Side-chain changes in a minibinder against a DUF4219 domain

Target, a DUF4219 domain-containing protein from Pentapetalae: MSSLAKQISVLIFSGQNYDYWAIKMKTYFQSQKLWEIVEEGVTLPEDSSTSSSAEKGKLENKKAKDSEALYYIQTAVADHIFPRISVATSAKEAWSILQGI

Starting minibinder, 67 residues: SARAAIRRLQRRLRRLRRRPGFSRLRFFRFLYLRNVIRYARSRNGREYRRLLQDPRFMRRLLRQVQQ

This is the structural model for those sequences.
Amino acid sequence: MSSLAKQISVLIFSGQNYDYWAIKMKTYFQSQKLWEIVEEGVTLPEDSSTSSSAEKGKLENKKAKDSEALYYIQTAVADHIFPRISVATSAKEAWSILQGI
Amino acid sequence: SARAAIRRLQRRLRRLRRRPGFSRLRFFRFLYLRNVIRYARSRNGREYRRLLQDPRFMRRLLRQVQQ
């Protein structure tokens, strides 16, 4: 049931295969409806004290997708790459770091 | 100390599990943080352990999993 992380671990970025890795990862993220959060990130409302329950639920879903995508990126890089994304606290940030390698 | 930083992360990991009911957000935050702790405790994690002792980095990391 939760074998998706094992599937992603087969696709490992080692620092020299970014183009191939990125195509595969983007395709996977699109199939799981995660690519938008990786590309756009999570936008937090300035004043959430007046948010409805539905609006708070939508934000939590976006945060969940971000955490899922970040975890998948974390498992899809070799150990020597992991420290480079260790400062990332969002999937968008992690992706941008890898893109600039 | 590095041990203190890792214990702080371990406490947060335990807190994520204590809430009743399933939350997809808590689930992947748990997995993310567990992976951070595993790497920090590994042979290759020495430099990462130094980052975890930086209070600005630690605050950033903990803030991400609190929201």

The site is a largely helical stretch of the target running from about E60 to E93. Binder helix 2 lies along it, with R24 and L25 near target A64, F28 and L31 against target Y71, Y32 and N35 at target Q74, and Y39 on target F82 and P83. Binder helices 3 and 4 cover target S86 and the V87 to T89 loop. Every structure and binding effect described here is predicted by computation, and none is measured. Each variant is compared with the working design, the best one so far.

1. N35->H, in binder helix 2, leaves predicted binding about the same. The asparagine hydrogen-bonds to target Q74, whereas the histidine only rests against it and also reaches target F82. Binder Y32 loses its hydrogen bond to the target A88 backbone, while binder Y39 and N44 gain bonds to target D79. These gains and losses may cancel, and the working design keeps N35.

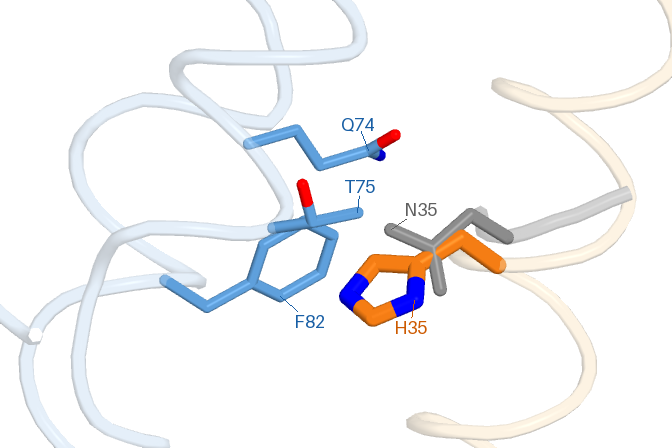
N35->H beside target Q74, T75 and F82, with the old side chain in gray, the new one in orange and target residues in blue. Only one of the repeated predictions is pictured each time, with dashes for its possible hydrogen bonds; only those that persist from model to model count as bonds in the text.

2. With R24->H, L31->W and Y39->V together, all in helix 2, computed binding goes down. Histidine loses the arginine's salt bridge to target E68 and only grazes target A64. Tryptophan still lies on target Y71, and valine on target F82 and P83, but binder L25 and F28 shed some packing. A new salt bridge from binder R38 to target D79 does not rescue the variant. The loosened start of helix 2 is a plausible cause, though no single change can be blamed.

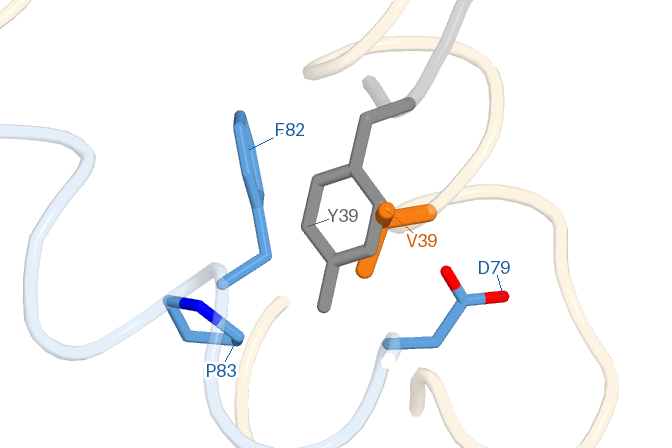
Y39->V with target D79, F82 and P83.

3. The variant with R24->Q, R29->A and N35->S is expected to be a much weaker binder. It has no reliable placement on the target, so its contacts cannot be read. The changes remove the charge that pairs with target E68, an arginine that brushes target K63 and S67, and the amide that bonds to target Q74. Their separate costs are unknown.

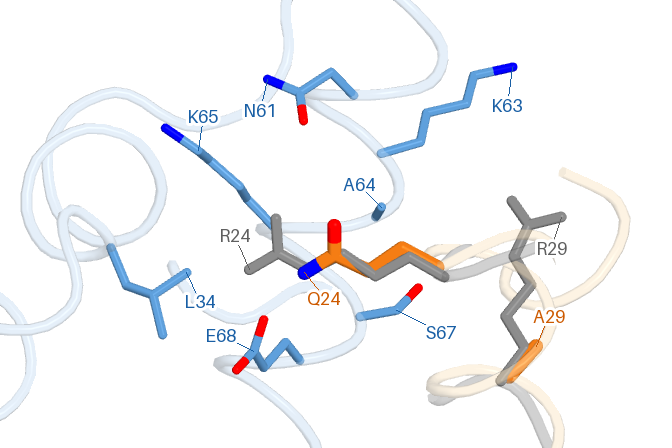
R24->Q and R29->A, laid onto the earlier design's pose, near target K63, A64, S67 and E68.

4. N35->R underperforms in silico. The arginine forms a salt bridge with target D79 and lies against target F82, but abandons target Q74, and binder Y32 loses its bond to the target A88 backbone. Histidine, which stays against Q74, is tolerated here, so a long side chain that reaches past Q74 seems a poor exchange even when it finds an opposite charge.

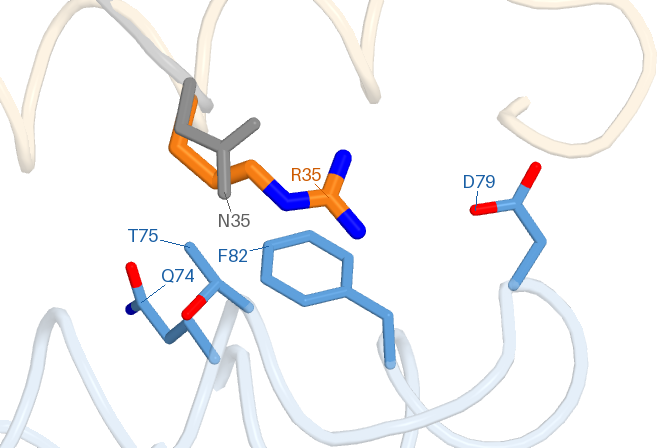
N35->R among target Q74, T75, D79 and F82.

5. Combining L25->Y, F57->D and Q67->W is predicted to destabilize the complex severely, leaving the binder's position uncertain. In the working design, L25 sits against target E60, K63 and A64, F57 in helix 4 covers target S86 and V87, and the terminal Q67 has no lasting contact. A bulkier ring at one end of the site and a carboxylate on a nonpolar patch at the other could both be costly.

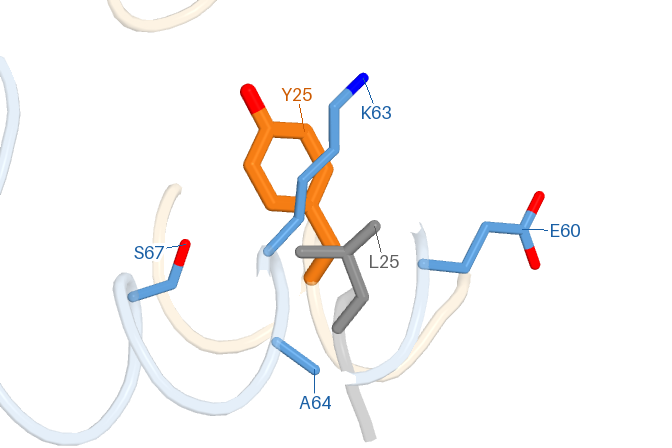
L25->Y with target E60, K63, A64 and S67.

6. Predicted binding is far weaker with F28->S, N35->F and F57->Q, and no dependable binding mode emerges. Binder F28 normally lies across target S67, E68, Y71 and Y72, a surface that serine is too small to cover. The variant also removes the hydrogen-bonding group facing target Q74 and the ring on target V87, so the loss may be shared.

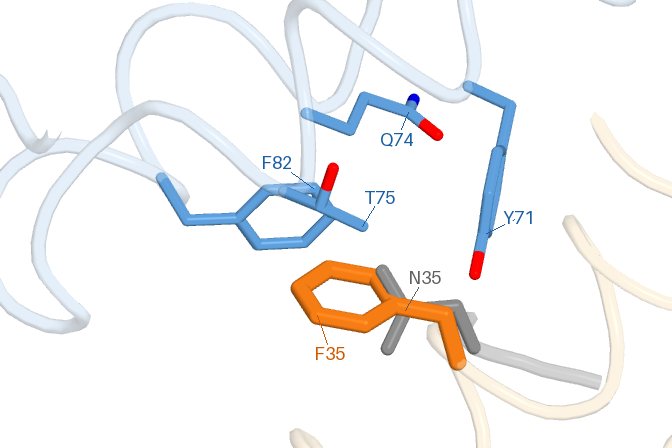
N35->F near target Y71, Q74, T75 and F82.

7. R24->Y alone makes computed binding go down. Tyrosine cannot replace the salt bridge to target E68 and makes only glancing contact with target A64. Other contacts shift as well, with binder F28 leaving target Y72 and binder Y48 meeting target P83. Since this change is isolated, it suggests that the long, positive arginine helps secure this end of helix 2.

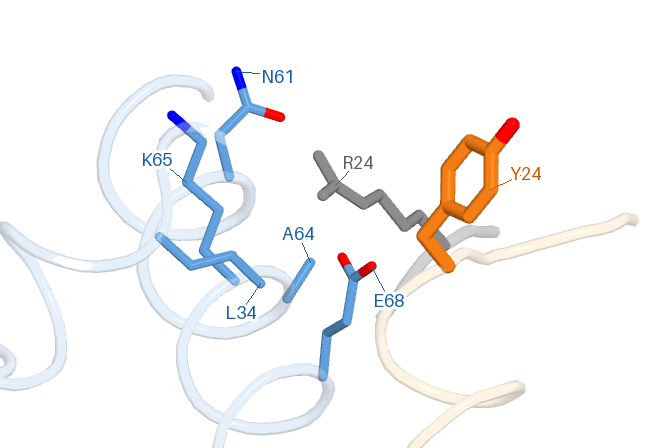
R24->Y with target N61, A64, K65 and E68.

8. The L31->F variant is expected to be a weaker binder. Both side chains rest on target Y71, and the only contact lost is a distant hydrogen bond from binder R60 to the target V87 backbone. The contacts do not really explain the result, but an aromatic ring opposite Y71 brings no predicted advantage over leucine.

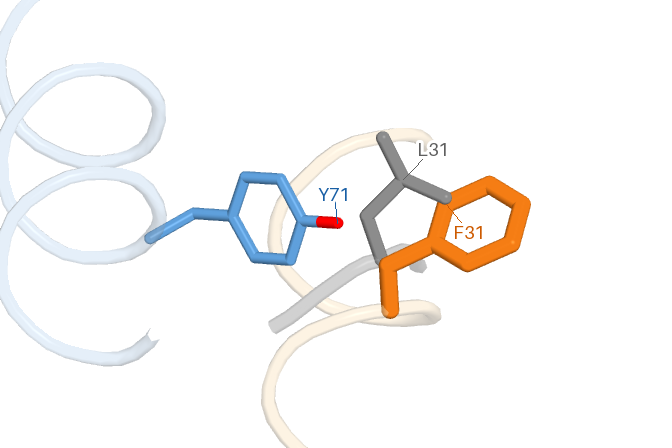
L31->F against target Y71.

9. Together, F28->N, Y32->L and N35->T underperform badly in silico, and the binder cannot be placed with any certainty. These positions occupy successive turns of helix 2, facing the target from S67 to Q74. The variant replaces the broad F28 ring with a small amide, removes the Y32 hydroxyl and swaps the amide at 35 for a branched side chain. Disturbing so much of one face probably undermines the fit.

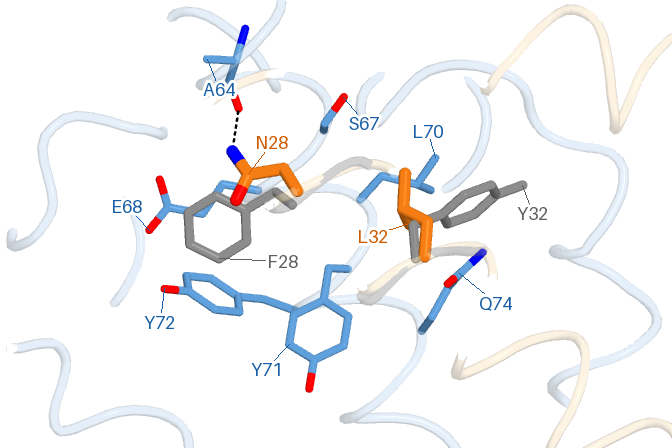
F28->N and Y32->L along target S67, E68, L70, Y71, Y72 and Q74.

10. Q64->R, in helix 4, is predicted to stabilize the complex. The glutamine hydrogen-bonds to target D66 and the T89 backbone. Arginine gives up those bonds but stays against T89 and extends to target L70, while binder V36 comes onto target F82. Binder Y32 again loses its bond to the target A88 backbone. The added packing, helped by arginine's long aliphatic stem, may outweigh the lost polar contacts. R64 enters the working design.

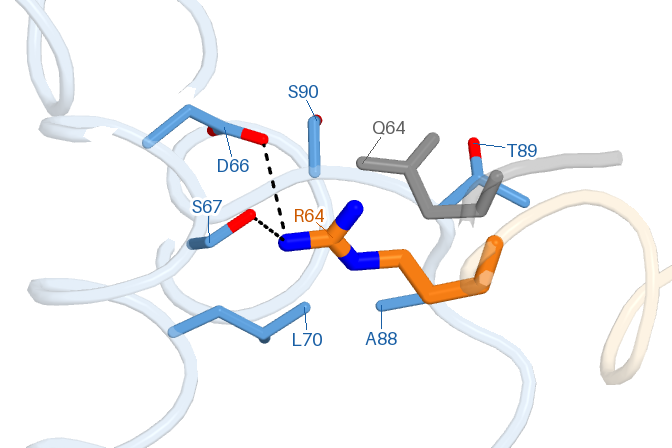
Q64->R near target D66, L70, A88 and T89.

11. With N35->K, computed binding goes down sharply. Lysine keeps the contact with target F82 that asparagine now makes, but loses both the hydrogen bond and the packing with target Q74. Nearby, binder Y32 loses a backbone bond to Q74, V36 leaves target F82, and Y39 no longer packs against target D79. As with arginine, a long positive side chain appears to unsettle this part of the helix.

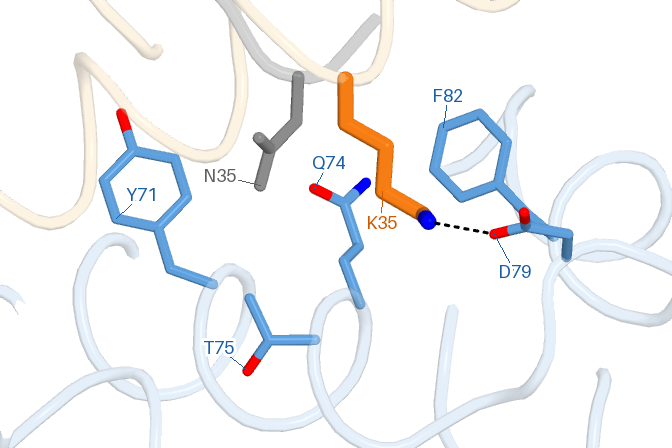
N35->K among target Y71, Q74, T75, D79 and F82.

12. F28->M is expected to give a much weaker binder, and the model no longer settles on a trustworthy arrangement. Methionine is hydrophobic but flexible, and lacks the flat face that phenylalanine presents to target S67, E68 and Y71. This single change suggests that the ring's shape matters, which also fits the earlier variants carrying serine or asparagine here.

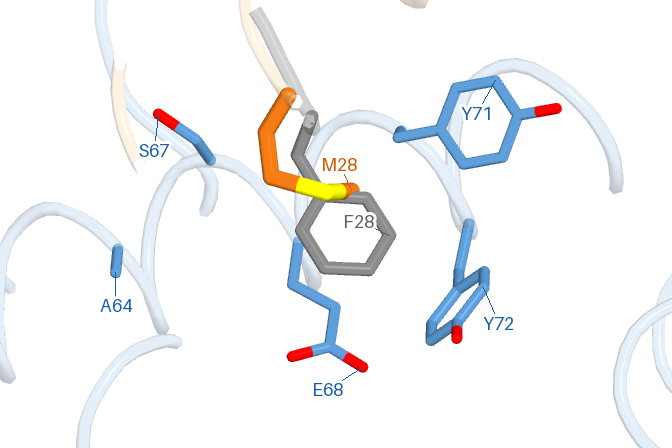
F28->M with target A64, S67, E68, Y71 and Y72.

13. Predicted binding is weaker for V36->I, F57->N and R60->F combined. Isoleucine in helix 2 keeps target F82 and adds target S86, but both new residues in helix 4 disengage. Position 57 loses its packing on target V87, and position 60 loses the V87 backbone bond, the packing on target T89 and the salt bridge to target E93. Those losses probably dominate, leaving the value of isoleucine unresolved.

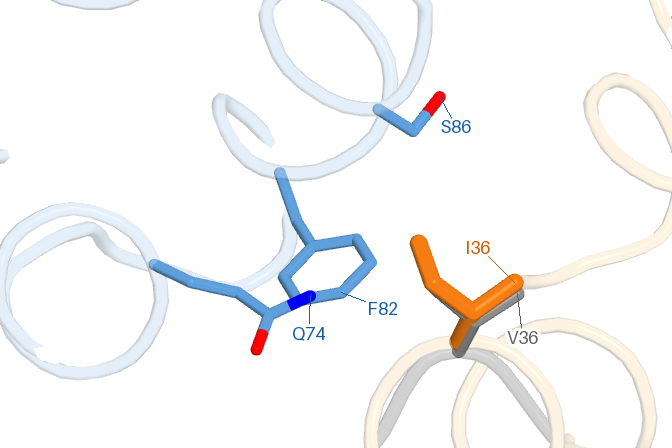
V36->I with target Q74, F82 and S86.

14. The set L25->V, L31->Q and R38->D, all in helix 2, is predicted to destabilize the complex. Valine still meets target K63 and A64, glutamine still meets target Y71, and position 38 has no persistent contact either way. Binder R60 trades its bond to the target V87 backbone for packing. So little moves that the cause is unclear, although less nonpolar surface at 25 and 31 could contribute.

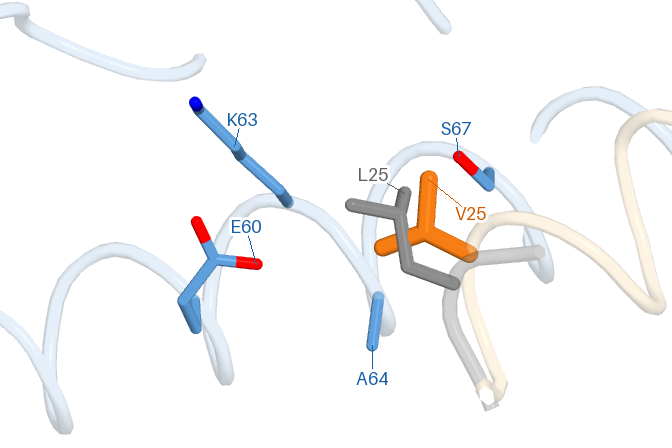
L25->V near target E60, K63, A64 and S67.

15. With Y32->Q, Y39->H and Y48->F, predicted binding is much stronger. Glutamine in helix 2 gives up the tyrosine's bonds to target Q74 and S86, but hydrogen-bonds to both the side chain and backbone of target S67 and fits against target L70, Y71 and Q74. Histidine bonds to target D79, where tyrosine bonded to its backbone, and keeps target F82 while leaving P83. Phenylalanine in helix 3 loses a hydroxyl bond to target S86 but adds F82 to its packing on P83 and S86. Binder S42 also gains a bond to D79, and binder N35 one to target T75. Smaller polar side chains may let helix 2 seat better, but the credit belongs to the set, and all three changes are carried forward.

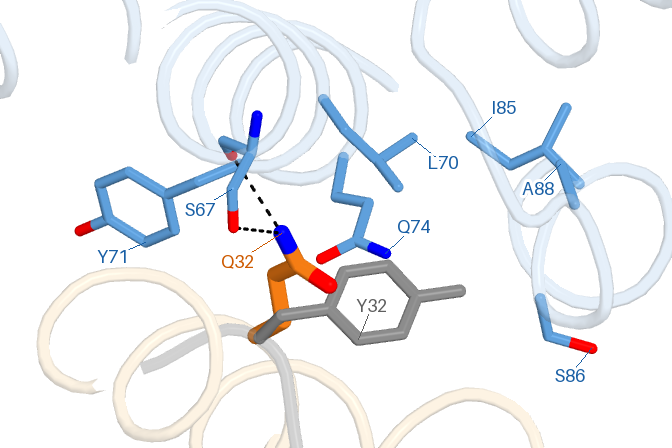
Y32->Q with target S67, L70, Y71, Q74 and S86.

16. The variant with R18->S, L51->Q and L61->I outperforms the working design in silico. Position 18, in helix 1, has no stable target contact before or after, and position 51, in helix 3, loses only a faint touch on target P83. In helix 4, branched isoleucine keeps target S86 and adds V87. Elsewhere, binder R29 gains a backbone bond to target S67, H39 reaches target P83, and N35 moves from target Y71 and T75 toward F82. Better cover of V87 is a reasonable explanation, though it is not tested alone. All three changes are kept.

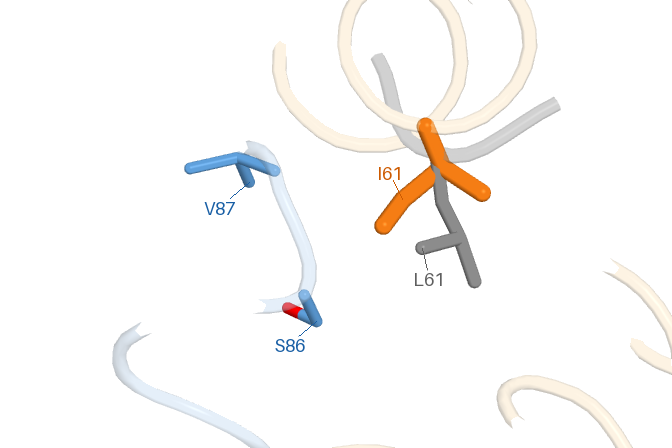
L61->I against target S86 and V87.

The last variant is the best overall and is expected to be a much stronger binder than the starting design. It carries R18->S, Y32->Q, Y39->H, Y48->F, L51->Q, L61->I and Q64->R, and its interface is modelled with confidence.

Final sequence: SARAAIRRLQRRLRRLRSRPGFSRLRFFRFLQLRNVIRHARSRNGREFRRQLQDPRFMRRILRRVQQ

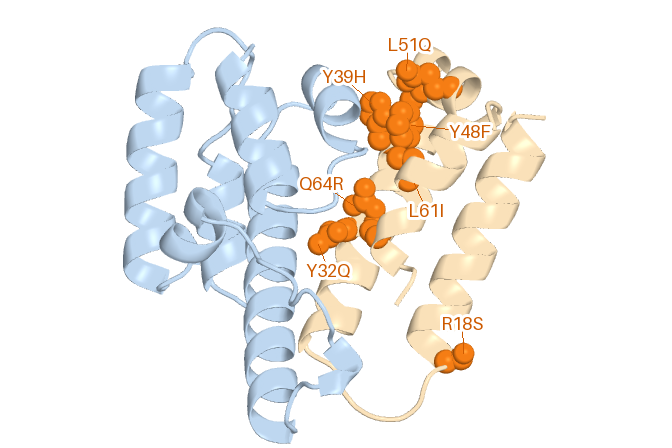
The final complex, with the target in pale blue, the binder in pale orange and side chains that differ from the start as orange spheres.

For this target, the predictions favor a helix anchored by phenylalanine at binder position 28 against target S67, E68 and Y71, with arginine at 24 pairing with target E68 and leucine at 31 on Y71. Further along, they favor compact polar side chains: asparagine at 35 by target Q74, with histidine tolerated, and, as part of a jointly tested set, glutamine at 32 for target S67 and histidine at 39 for target D79. The target surface from F82 to V87 appears to suit nonpolar cover, supplied by binder V36, F48, F57 and I61, with arginines at 60 and 64 along the adjoining loop.

The predictions argue against replacing the F28 ring, even with methionine, against losing the charge at 24, and against phenylalanine at 31 or lysine or arginine at 35. Polar replacements at 57 also fare poorly, though only in combination with other changes. A new salt bridge is not enough to improve computed binding here, and the favored designs combine close packing with well-placed hydrogen bonds.